# Substitutions in an antibody Fv against a bacterial nucleotidyltransferase

The target, a bacterial nucleotidyltransferase: MERIPVDRLVEICRAHGTKSVALFGSVVRGDAGPDSDIDVLVEFGRPVGLLALVRLERELSEAMGRDVDLLTSDAISPHLRDEILRSRQVVYEATG

The starting Fv, numbered sequentially along each chain: VH: DVQLQESGPGLVKPSQSLSLTCSVTGYSITEDFLWNWIRQFPGNKLEWMGYIYEDGTTRYNPSLKNRVSITRDTSKNQFFLKLNSVTAEDTARYYCTRMDDSSSYWGQGTLVTVSA VL: DIVMTQSQKFMSTSVGDRVSITCKASQNINTNLAWYQQKPGQSPKLLIYSASNRATGVPDRFTGSGSGTDFTLTINNMKSEDLADYFCQQLSQKDSTFGAGTKLELK

Predicted starting complex, target first:
């Protein structure tokens, strides 16, 4: 987590209309290498399609200098959903 | 306005590679959007094969992951499909498309038959 | 993979009818669903995006509804030009999948 410029990541996500941003996976567990993918879970304030998701993912990847794997809750495999939601570290959440 | 046109051989022998070209006019494939290959089998079933995004990054249908590749030539405004090790089950009409969230543009489709 | 199920492969209908075509996702896709129409000899055309929004030029007799896992395309006052195949497509994952299609036929 400390190797990720979280403020920049959140800034980009907010510019894309997200209402929450969380990190999960190896970056959160502390077993990531410096070139490991960054697993990011977002929720958007309005429904978005595939193109909007790809745009954000590619902009984040460019800004981080590492591949970002961007997911929404509906893209999580049902088998892994509970584990991801329990283990995630929320780094931004809009006030309601 | 945006037009997409598929081209390539209509007949391919089993175990060979299928190679198709999508020629795009009216919009640059490097400006935005997802540039897709979608095929339609006999019986009308549709299968998304993959995309190339405007920055050149690709994503493929996992069921095809070891056989499919999508590349492009930005100077000709073209993107390409290659499908390796084809069988008769790959016989289909192949479409190239541009998709955004509220619209999609499809080529006419080109029939590819895999037969000895 | 998210499996999209259109349980009715064929539907018989008459001009003037209200027709409902269903699509079920194997997991929650929120409203990330599109409907396509394909007439014989033509490429698929987008009808509905984001579950309920009509694409440009689509008549208002076509409506989409649903969220989560259950989705419906409704054609009010069916016309002969609406005889076609109809496909749903999920777009919630970075890899998209289609339903197997529903063919509308005259009774």

Every structure here is computed, and every verdict on binding is a prediction rather than a measurement.

## Heavy D32L and light S92K

Heavy Asp32, in CDR-H1, forms a salt bridge with target Arg55, while light Ser92, in CDR-L3, grazes target Thr72, Asp74 and Ala75. Scored against the target, the D32L/S92K mutant shows a predicted loss in affinity, and the starting design remains the incumbent.

Heavy Leu32 rests against Arg55 and keeps a backbone hydrogen bond, but cannot pair with its charge. Light Lys92 hydrogen-bonds to Thr72 and forms a salt bridge with Asp74, while heavy Phe33 leaves target Leu51. The new contacts apparently fail to repay the disturbance, though either substitution could be responsible.

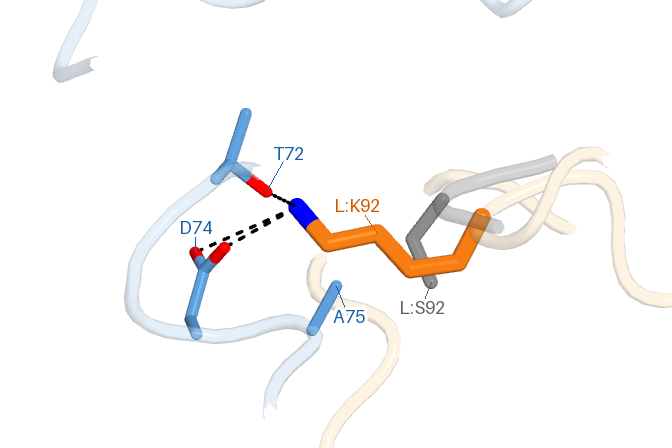
Light S92K beside target Thr72, Asp74 and Ala75, with the old side chain gray, the new one orange and target residues blue. Dashes in these pictures mark polar contacts in a single prediction; some don't hold up in repeat predictions, and the text doesn't count them.

## Heavy L34Y and light L91Y

Heavy Leu34 lies against Leu50, Leu51 and Val54, a hydrophobic patch on a target helix, and light Leu91 also touches Leu50. The complex bearing L34Y and L91Y is predicted to be far looser than the incumbent's.

No reliable binding arrangement emerges. Tyrosines are longer and more rigid than leucines, and together they may crowd the patch.

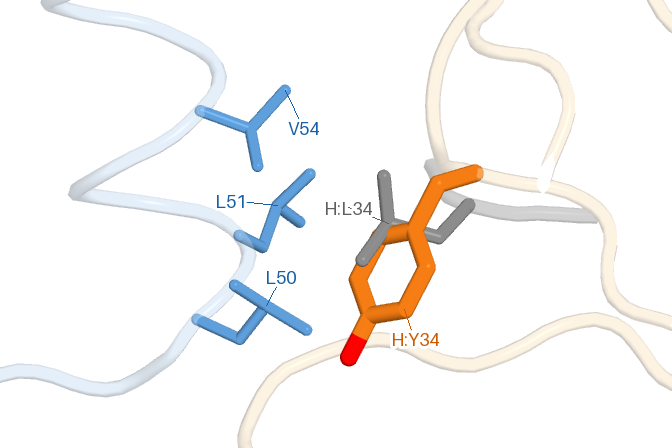
Heavy L34Y with target Leu50, Leu51 and Val54.

## Heavy Y53W and light N28V

Heavy Tyr53, in CDR-H2, lies across target Val54, Arg55 and Arg58. Light Asn28 only brushes target Asp74. The predicted effect of Y53W with N28V is strongly unfavorable.

The mutant cannot be placed with confidence. An indole too bulky for the tyrosine's site is a plausible cause, although the valine may contribute.

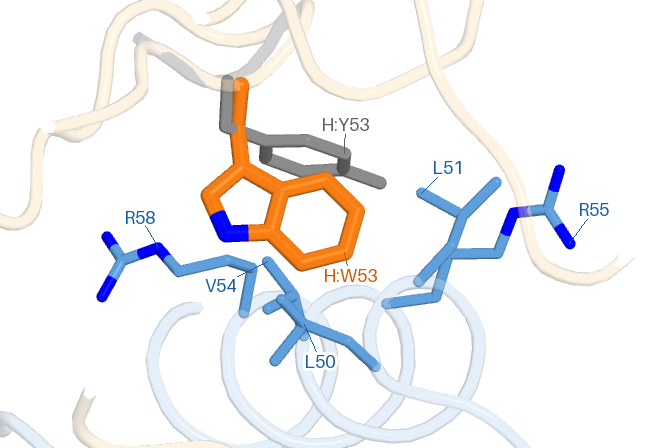
Heavy Y53W laid onto the earlier design's pose, with target Leu50, Leu51, Val54, Arg55 and Arg58.

## Heavy D100R

Heavy Asp100, in CDR-H3, makes only glancing contact with target Leu51. With D100R, the binder is expected to bind less tightly.

The arginine settles against Leu51 but brings positive charge close to target Arg55. Heavy Phe33, Leu34 and Asp101 lose their packing with target Leu51, Val54 and Gly49, respectively. Repulsion and poorer packing probably outweigh new salt bridges from heavy Glu54 to target Arg58 and heavy Arg59 to target Glu57.

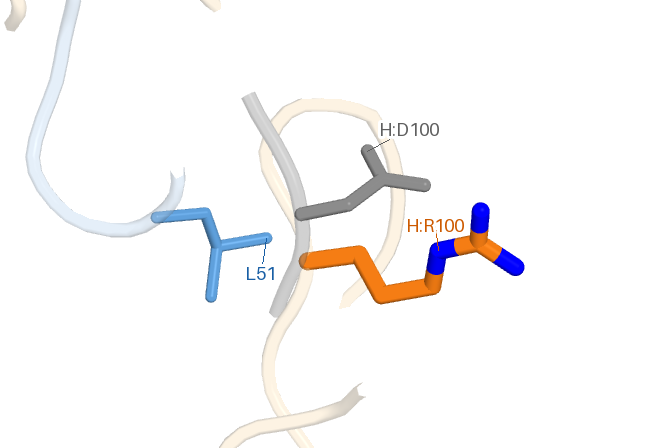
Heavy D100R with target Leu51.

## Heavy Y53F

This substitution removes only the hydroxyl from heavy Tyr53, the ring that covers target Val54, Arg55 and Arg58. In the prediction, Y53F renders the binder less potent at binding the target.

Phenylalanine touches the same residues, but heavy Phe33 and Tyr51 slip away from target Leu51 and Val54. The hydroxyl may help position the ring and its neighbors, although no lost hydrogen bond to the target explains the result.

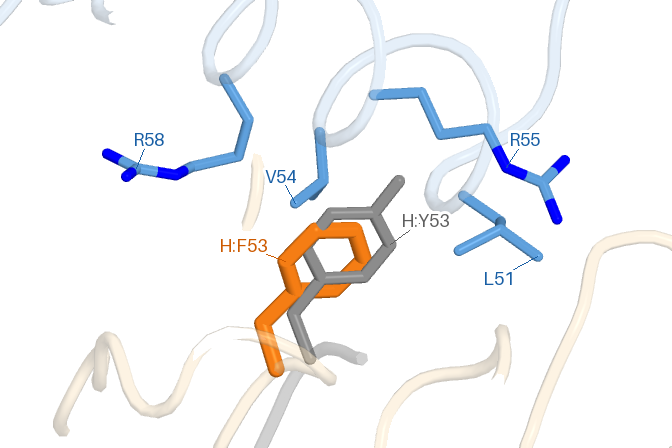
Heavy Y53F with target Leu51, Val54, Arg55 and Arg58.

## Heavy D55Q and light K94R

Heavy Asp55 pairs with target Arg58. Light Lys94 lies along target Leu50 and Glu57, forms salt bridges with Glu57 and Asp69, and hydrogen-bonds to the Leu70 backbone. In the D55Q/K94R mutant, the modelled bond with the target is weaker than in the incumbent.

Heavy Gln55 trades the salt bridge for a hydrogen bond to target Glu62. Light Arg94 retains only Asp69, while heavy Arg59 takes up Glu57. Lost charge pairing could explain the decline, as could a broad guanidinium fitting poorly where lysine's compact tip sat.

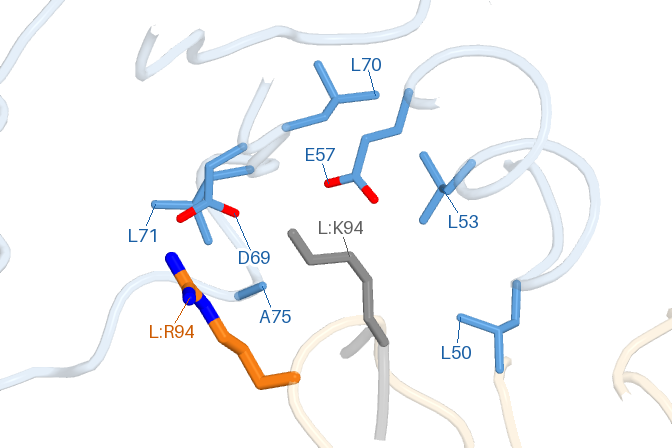
Light K94R with target Leu50, Glu57, Asp69 and Leu70 among the surrounding residues.

## Heavy Y51H and Y53F

Heavy Tyr51 and Tyr53 both touch target Val54, and Tyr53 extends to Arg55 and Arg58. Scored against the target, the Y51H/Y53F mutant shows a large predicted loss in affinity.

It has no dependable pose. Since Y53F alone is less damaging, the smaller, more polar histidine probably adds to the harm by covering Val54 poorly.

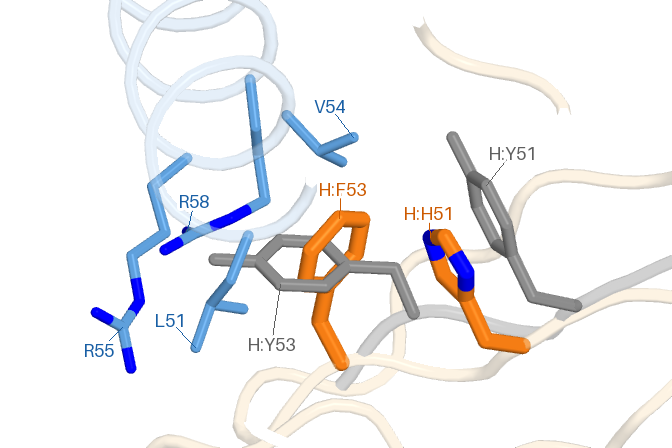
Heavy Y53F and Y51H with target Leu51, Val54, Arg55 and Arg58.

## Heavy D32E and Y51N

Heavy Asp32 pairs with target Arg55, and heavy Tyr51 contacts target Val54. The complex bearing D32E and Y51N is expected to be much looser than the incumbent's.

The model finds no convincing arrangement. Glutamate preserves the charge, whereas asparagine puts a short amide in place of an aromatic ring, making Y51N the likelier, though unproven, cause.

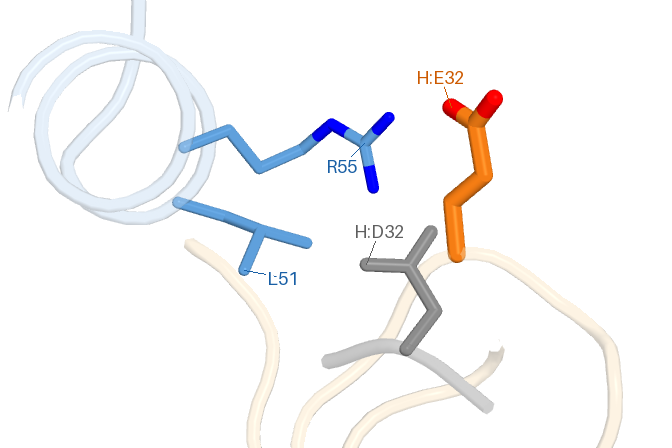
Heavy D32E with target Leu51 and Arg55.

## Heavy Y51Q and light N32T

Heavy Tyr51 rests on target Val54, while light Asn32, in CDR-L1, hydrogen-bonds to target Asp74. The computed effect of Y51Q with N32T is strongly unfavorable.

Again the placement is uncertain. Glutamine lacks the ring's nonpolar face, and threonine may be too short to reach Asp74, so both chains could lose support.

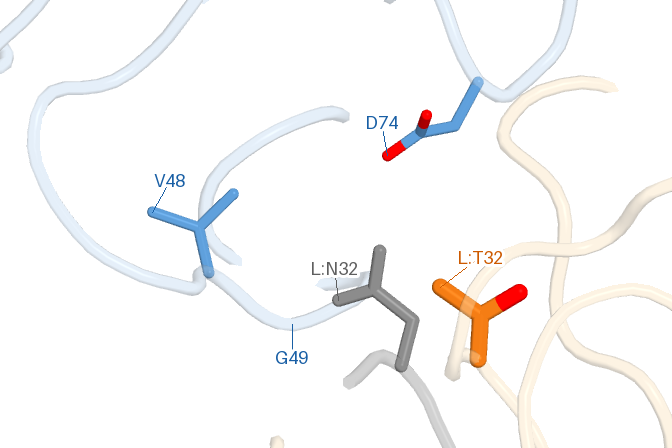
Light N32T with target Val48, Gly49 and Asp74.

## Heavy Y51W and Y53K

Both heavy-chain tyrosines over target Val54 change, including the one that reaches Arg55 and Arg58. With Y51W and Y53K, the binder is expected to bind far less tightly.

No trustworthy pose results. Lysine would place positive charge beside the target's arginines, and tryptophan may be too large for its site.

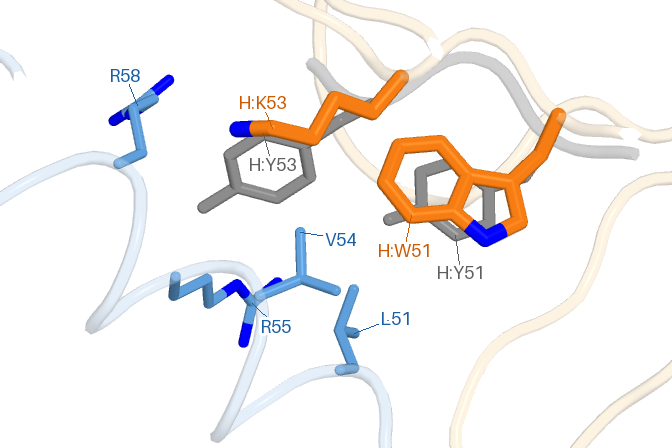
Heavy Y53K and Y51W with target Leu51, Val54, Arg55 and Arg58.

## Light I29V

Light Ile29, in CDR-L1, just reaches target Asp74. I29V is predicted to leave the binder about as potent at binding the target as before, and the incumbent stays.

The valine has no steady target contact, and light Gln27 and Lys94 lose packing with target Pro78 and Leu50. These changes seem to cost little, perhaps because valine preserves the branched, hydrophobic character of the position.

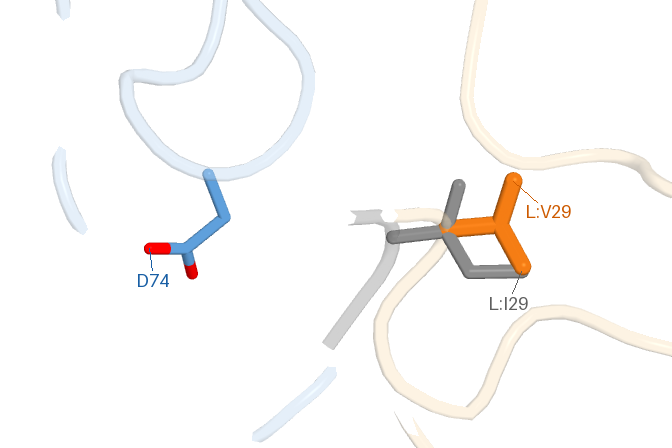
Light I29V with target Asp74.

## Heavy T57S

Heavy Thr57, in CDR-H2, leans against target Arg58. In the T57S mutant, the predicted bond with the target is stronger than in the incumbent, which it replaces.

Serine keeps the packing and adds a hydrogen bond to Arg58. Removing the methyl group probably frees the hydroxyl to turn toward the arginine.

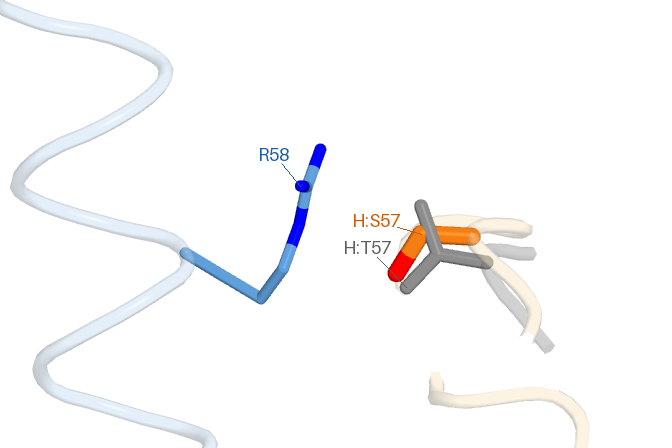
Heavy T57S with target Arg58.

## Heavy F33M and light S92A

Heavy Phe33 contacts target Leu51, and light Ser92 skims target Asp74 and Ala75. Scored against the target, the F33M/S92A mutant shows a predicted gain in affinity and becomes the incumbent, retaining T57S.

Light Ala92 now sits against Asp74, while heavy Met33 only grazes Leu51. The phenylalanine contact is evidently dispensable in this setting. Alanine may allow a closer fit, but the gain belongs to the pair.

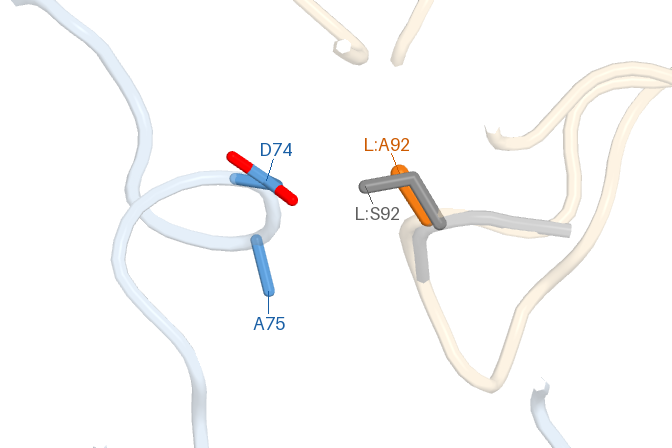
Light S92A with target Asp74 and Ala75.

## Heavy D32G and M33G

Heavy Asp32 lies against target Arg55 and pairs with its charge, while heavy Met33 brushes target Leu51. The complex bearing D32G and M33G is predicted to differ little in strength from the incumbent's, and the glycines are not kept.

Heavy Gly32 makes no lasting contact, and Gly33 still grazes Leu51. Heavy Glu54 now forms a salt bridge with Arg55, so a neighboring carboxylate may be compensating for the missing aspartate.

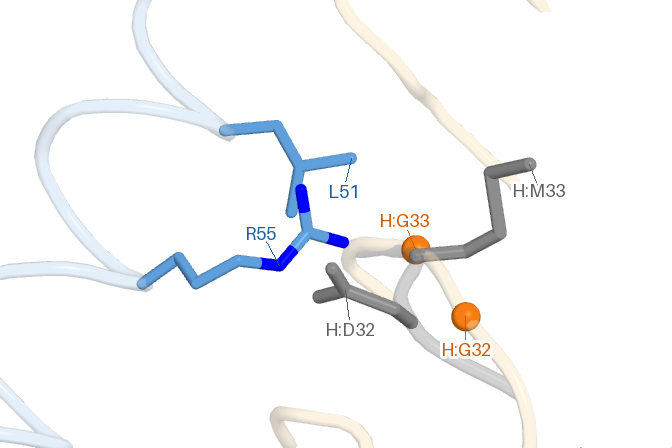
Heavy D32G and M33G with target Leu51 and Arg55.

## Heavy E54K and light D95E

In the incumbent, neither heavy Glu54, in CDR-H2, nor light Asp95, in CDR-L3, touches the target consistently. The predicted effect of E54K with D95E is favorable, and this mutant becomes the incumbent.

Neither new side chain makes steady contact either, but heavy Arg59 gains salt bridges with target Glu57 and Asp69. The benefit appears indirect, perhaps through altered local charge or loop geometry, and cannot be assigned to either substitution.

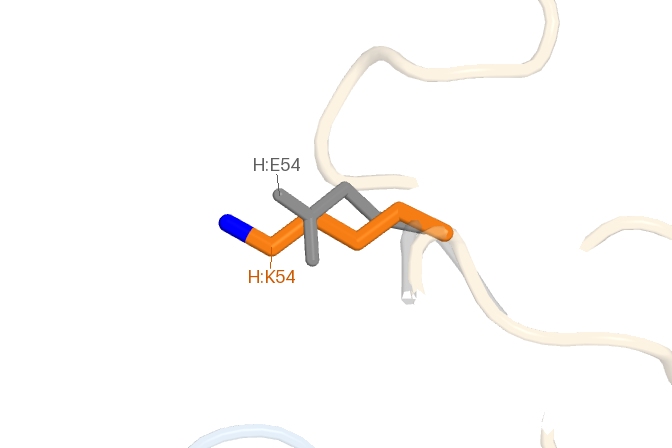
Heavy E54K, with no target residue near enough to be drawn.

## Heavy L34Y and D55E

Heavy Leu34 covers target Leu50, Leu51 and Val54, and heavy Asp55 lies against target Arg58 in a salt bridge. With L34Y and D55E, the binder is expected to bind far less tightly.

Heavy Glu55 preserves the Arg58 contacts, but Tyr34 misses Val54. Light Asn32 and Ala92 lose target Asp74, and light Lys94 loses Val54. The tyrosine may be pushing the interface out of alignment: both mutants containing it fare very poorly, although it is never tested alone.

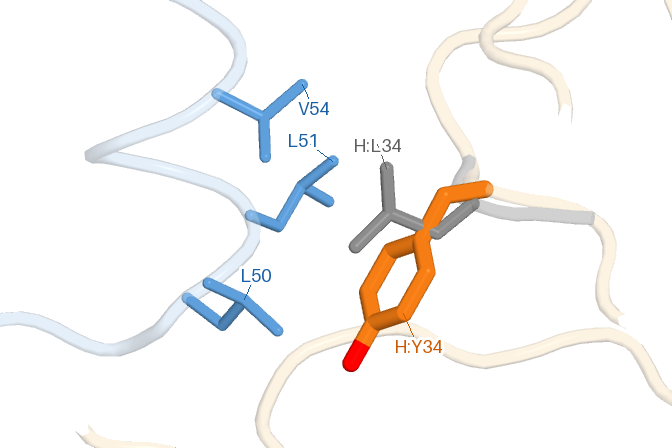
Heavy L34Y with target Leu50, Leu51 and Val54.

## Heavy R59K and light I29D

Heavy Arg59 pairs with target Glu57 and Asp69, while light Ile29 lies at the edge of target Asp74. Together, R59K and I29D are predicted to render the binder less potent at binding the target, and neither is kept.

Heavy Lys59 loses the salt bridges, perhaps for lack of reach. Light Asp29 only grazes target Ala75, and light Gln27 loses Pro78 and its hydrogen bonds to the target backbone at Asp74 and Ile76. A charge at light position 29, where valine is tolerated, may distort CDR-L1.

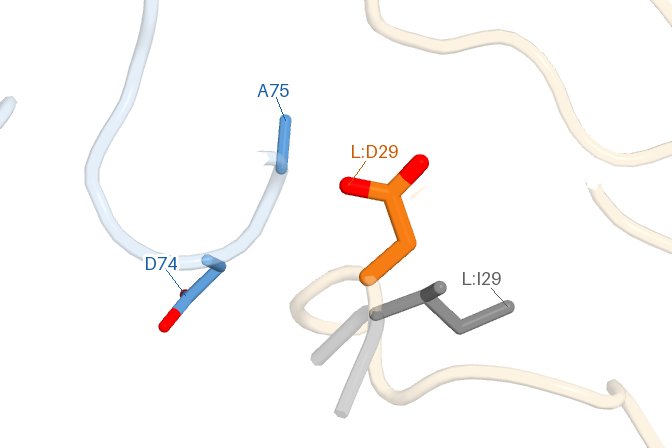
Light I29D with target Asp74 and Ala75.

## What the target asks of a binder

The best design carries heavy F33M, E54K and T57S with light S92A and D95E. It is predicted to bind far better than the starting Fv, through a confidently modelled interface.

Its sequence: VH: DVQLQESGPGLVKPSQSLSLTCSVTGYSITEDMLWNWIRQFPGNKLEWMGYIYKDGSTRYNPSLKNRVSITRDTSKNQFFLKLNSVTAEDTARYYCTRMDDSSSYWGQGTLVTVSA VL: DIVMTQSQKFMSTSVGDRVSITCKASQNINTNLAWYQQKPGQSPKLLIYSASNRATGVPDRFTGSGSGTDFTLTINNMKSEDLADYFCQQLAQKESTFGAGTKLELK

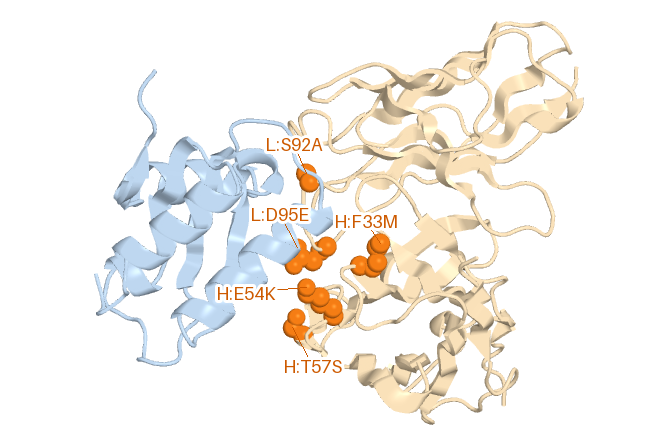
The whole final complex, with the target pale blue, the binder pale orange and the side chains that differ from the start as orange spheres.

The predictions favor closely fitted nonpolar cover for target Leu50, Leu51 and Val54, supplied by heavy Leu34, Tyr51 and Tyr53. Every mutant altering one of these fares worse, although only Y53F is tested alone. Heavy Asp101 complements them by hydrogen-bonding to the target backbone from Leu50 to Ala52.

Around this patch, the models favor matched charges. Target Arg55 takes a carboxylate from heavy Asp32, though another nearby acid may serve. Target Arg58 takes heavy Asp55 and the small hydroxyl side chain of Ser57. Target Glu57 and Asp69 take heavy Arg59 and light Lys94. Along the target stretch from Asp74 to Pro78, the favored design uses the amides of light Gln27, Asn30, Asn32 and Gln93, with a small alanine at light position 92.

The predictions argue against larger rings over the hydrophobic patch, positive charge at heavy position 100 near target Arg55, and probably an acid at light position 29. They also caution against assuming that like can replace like at the main contacts. The predicted gains come from changes at the rim that leave the central residues in place.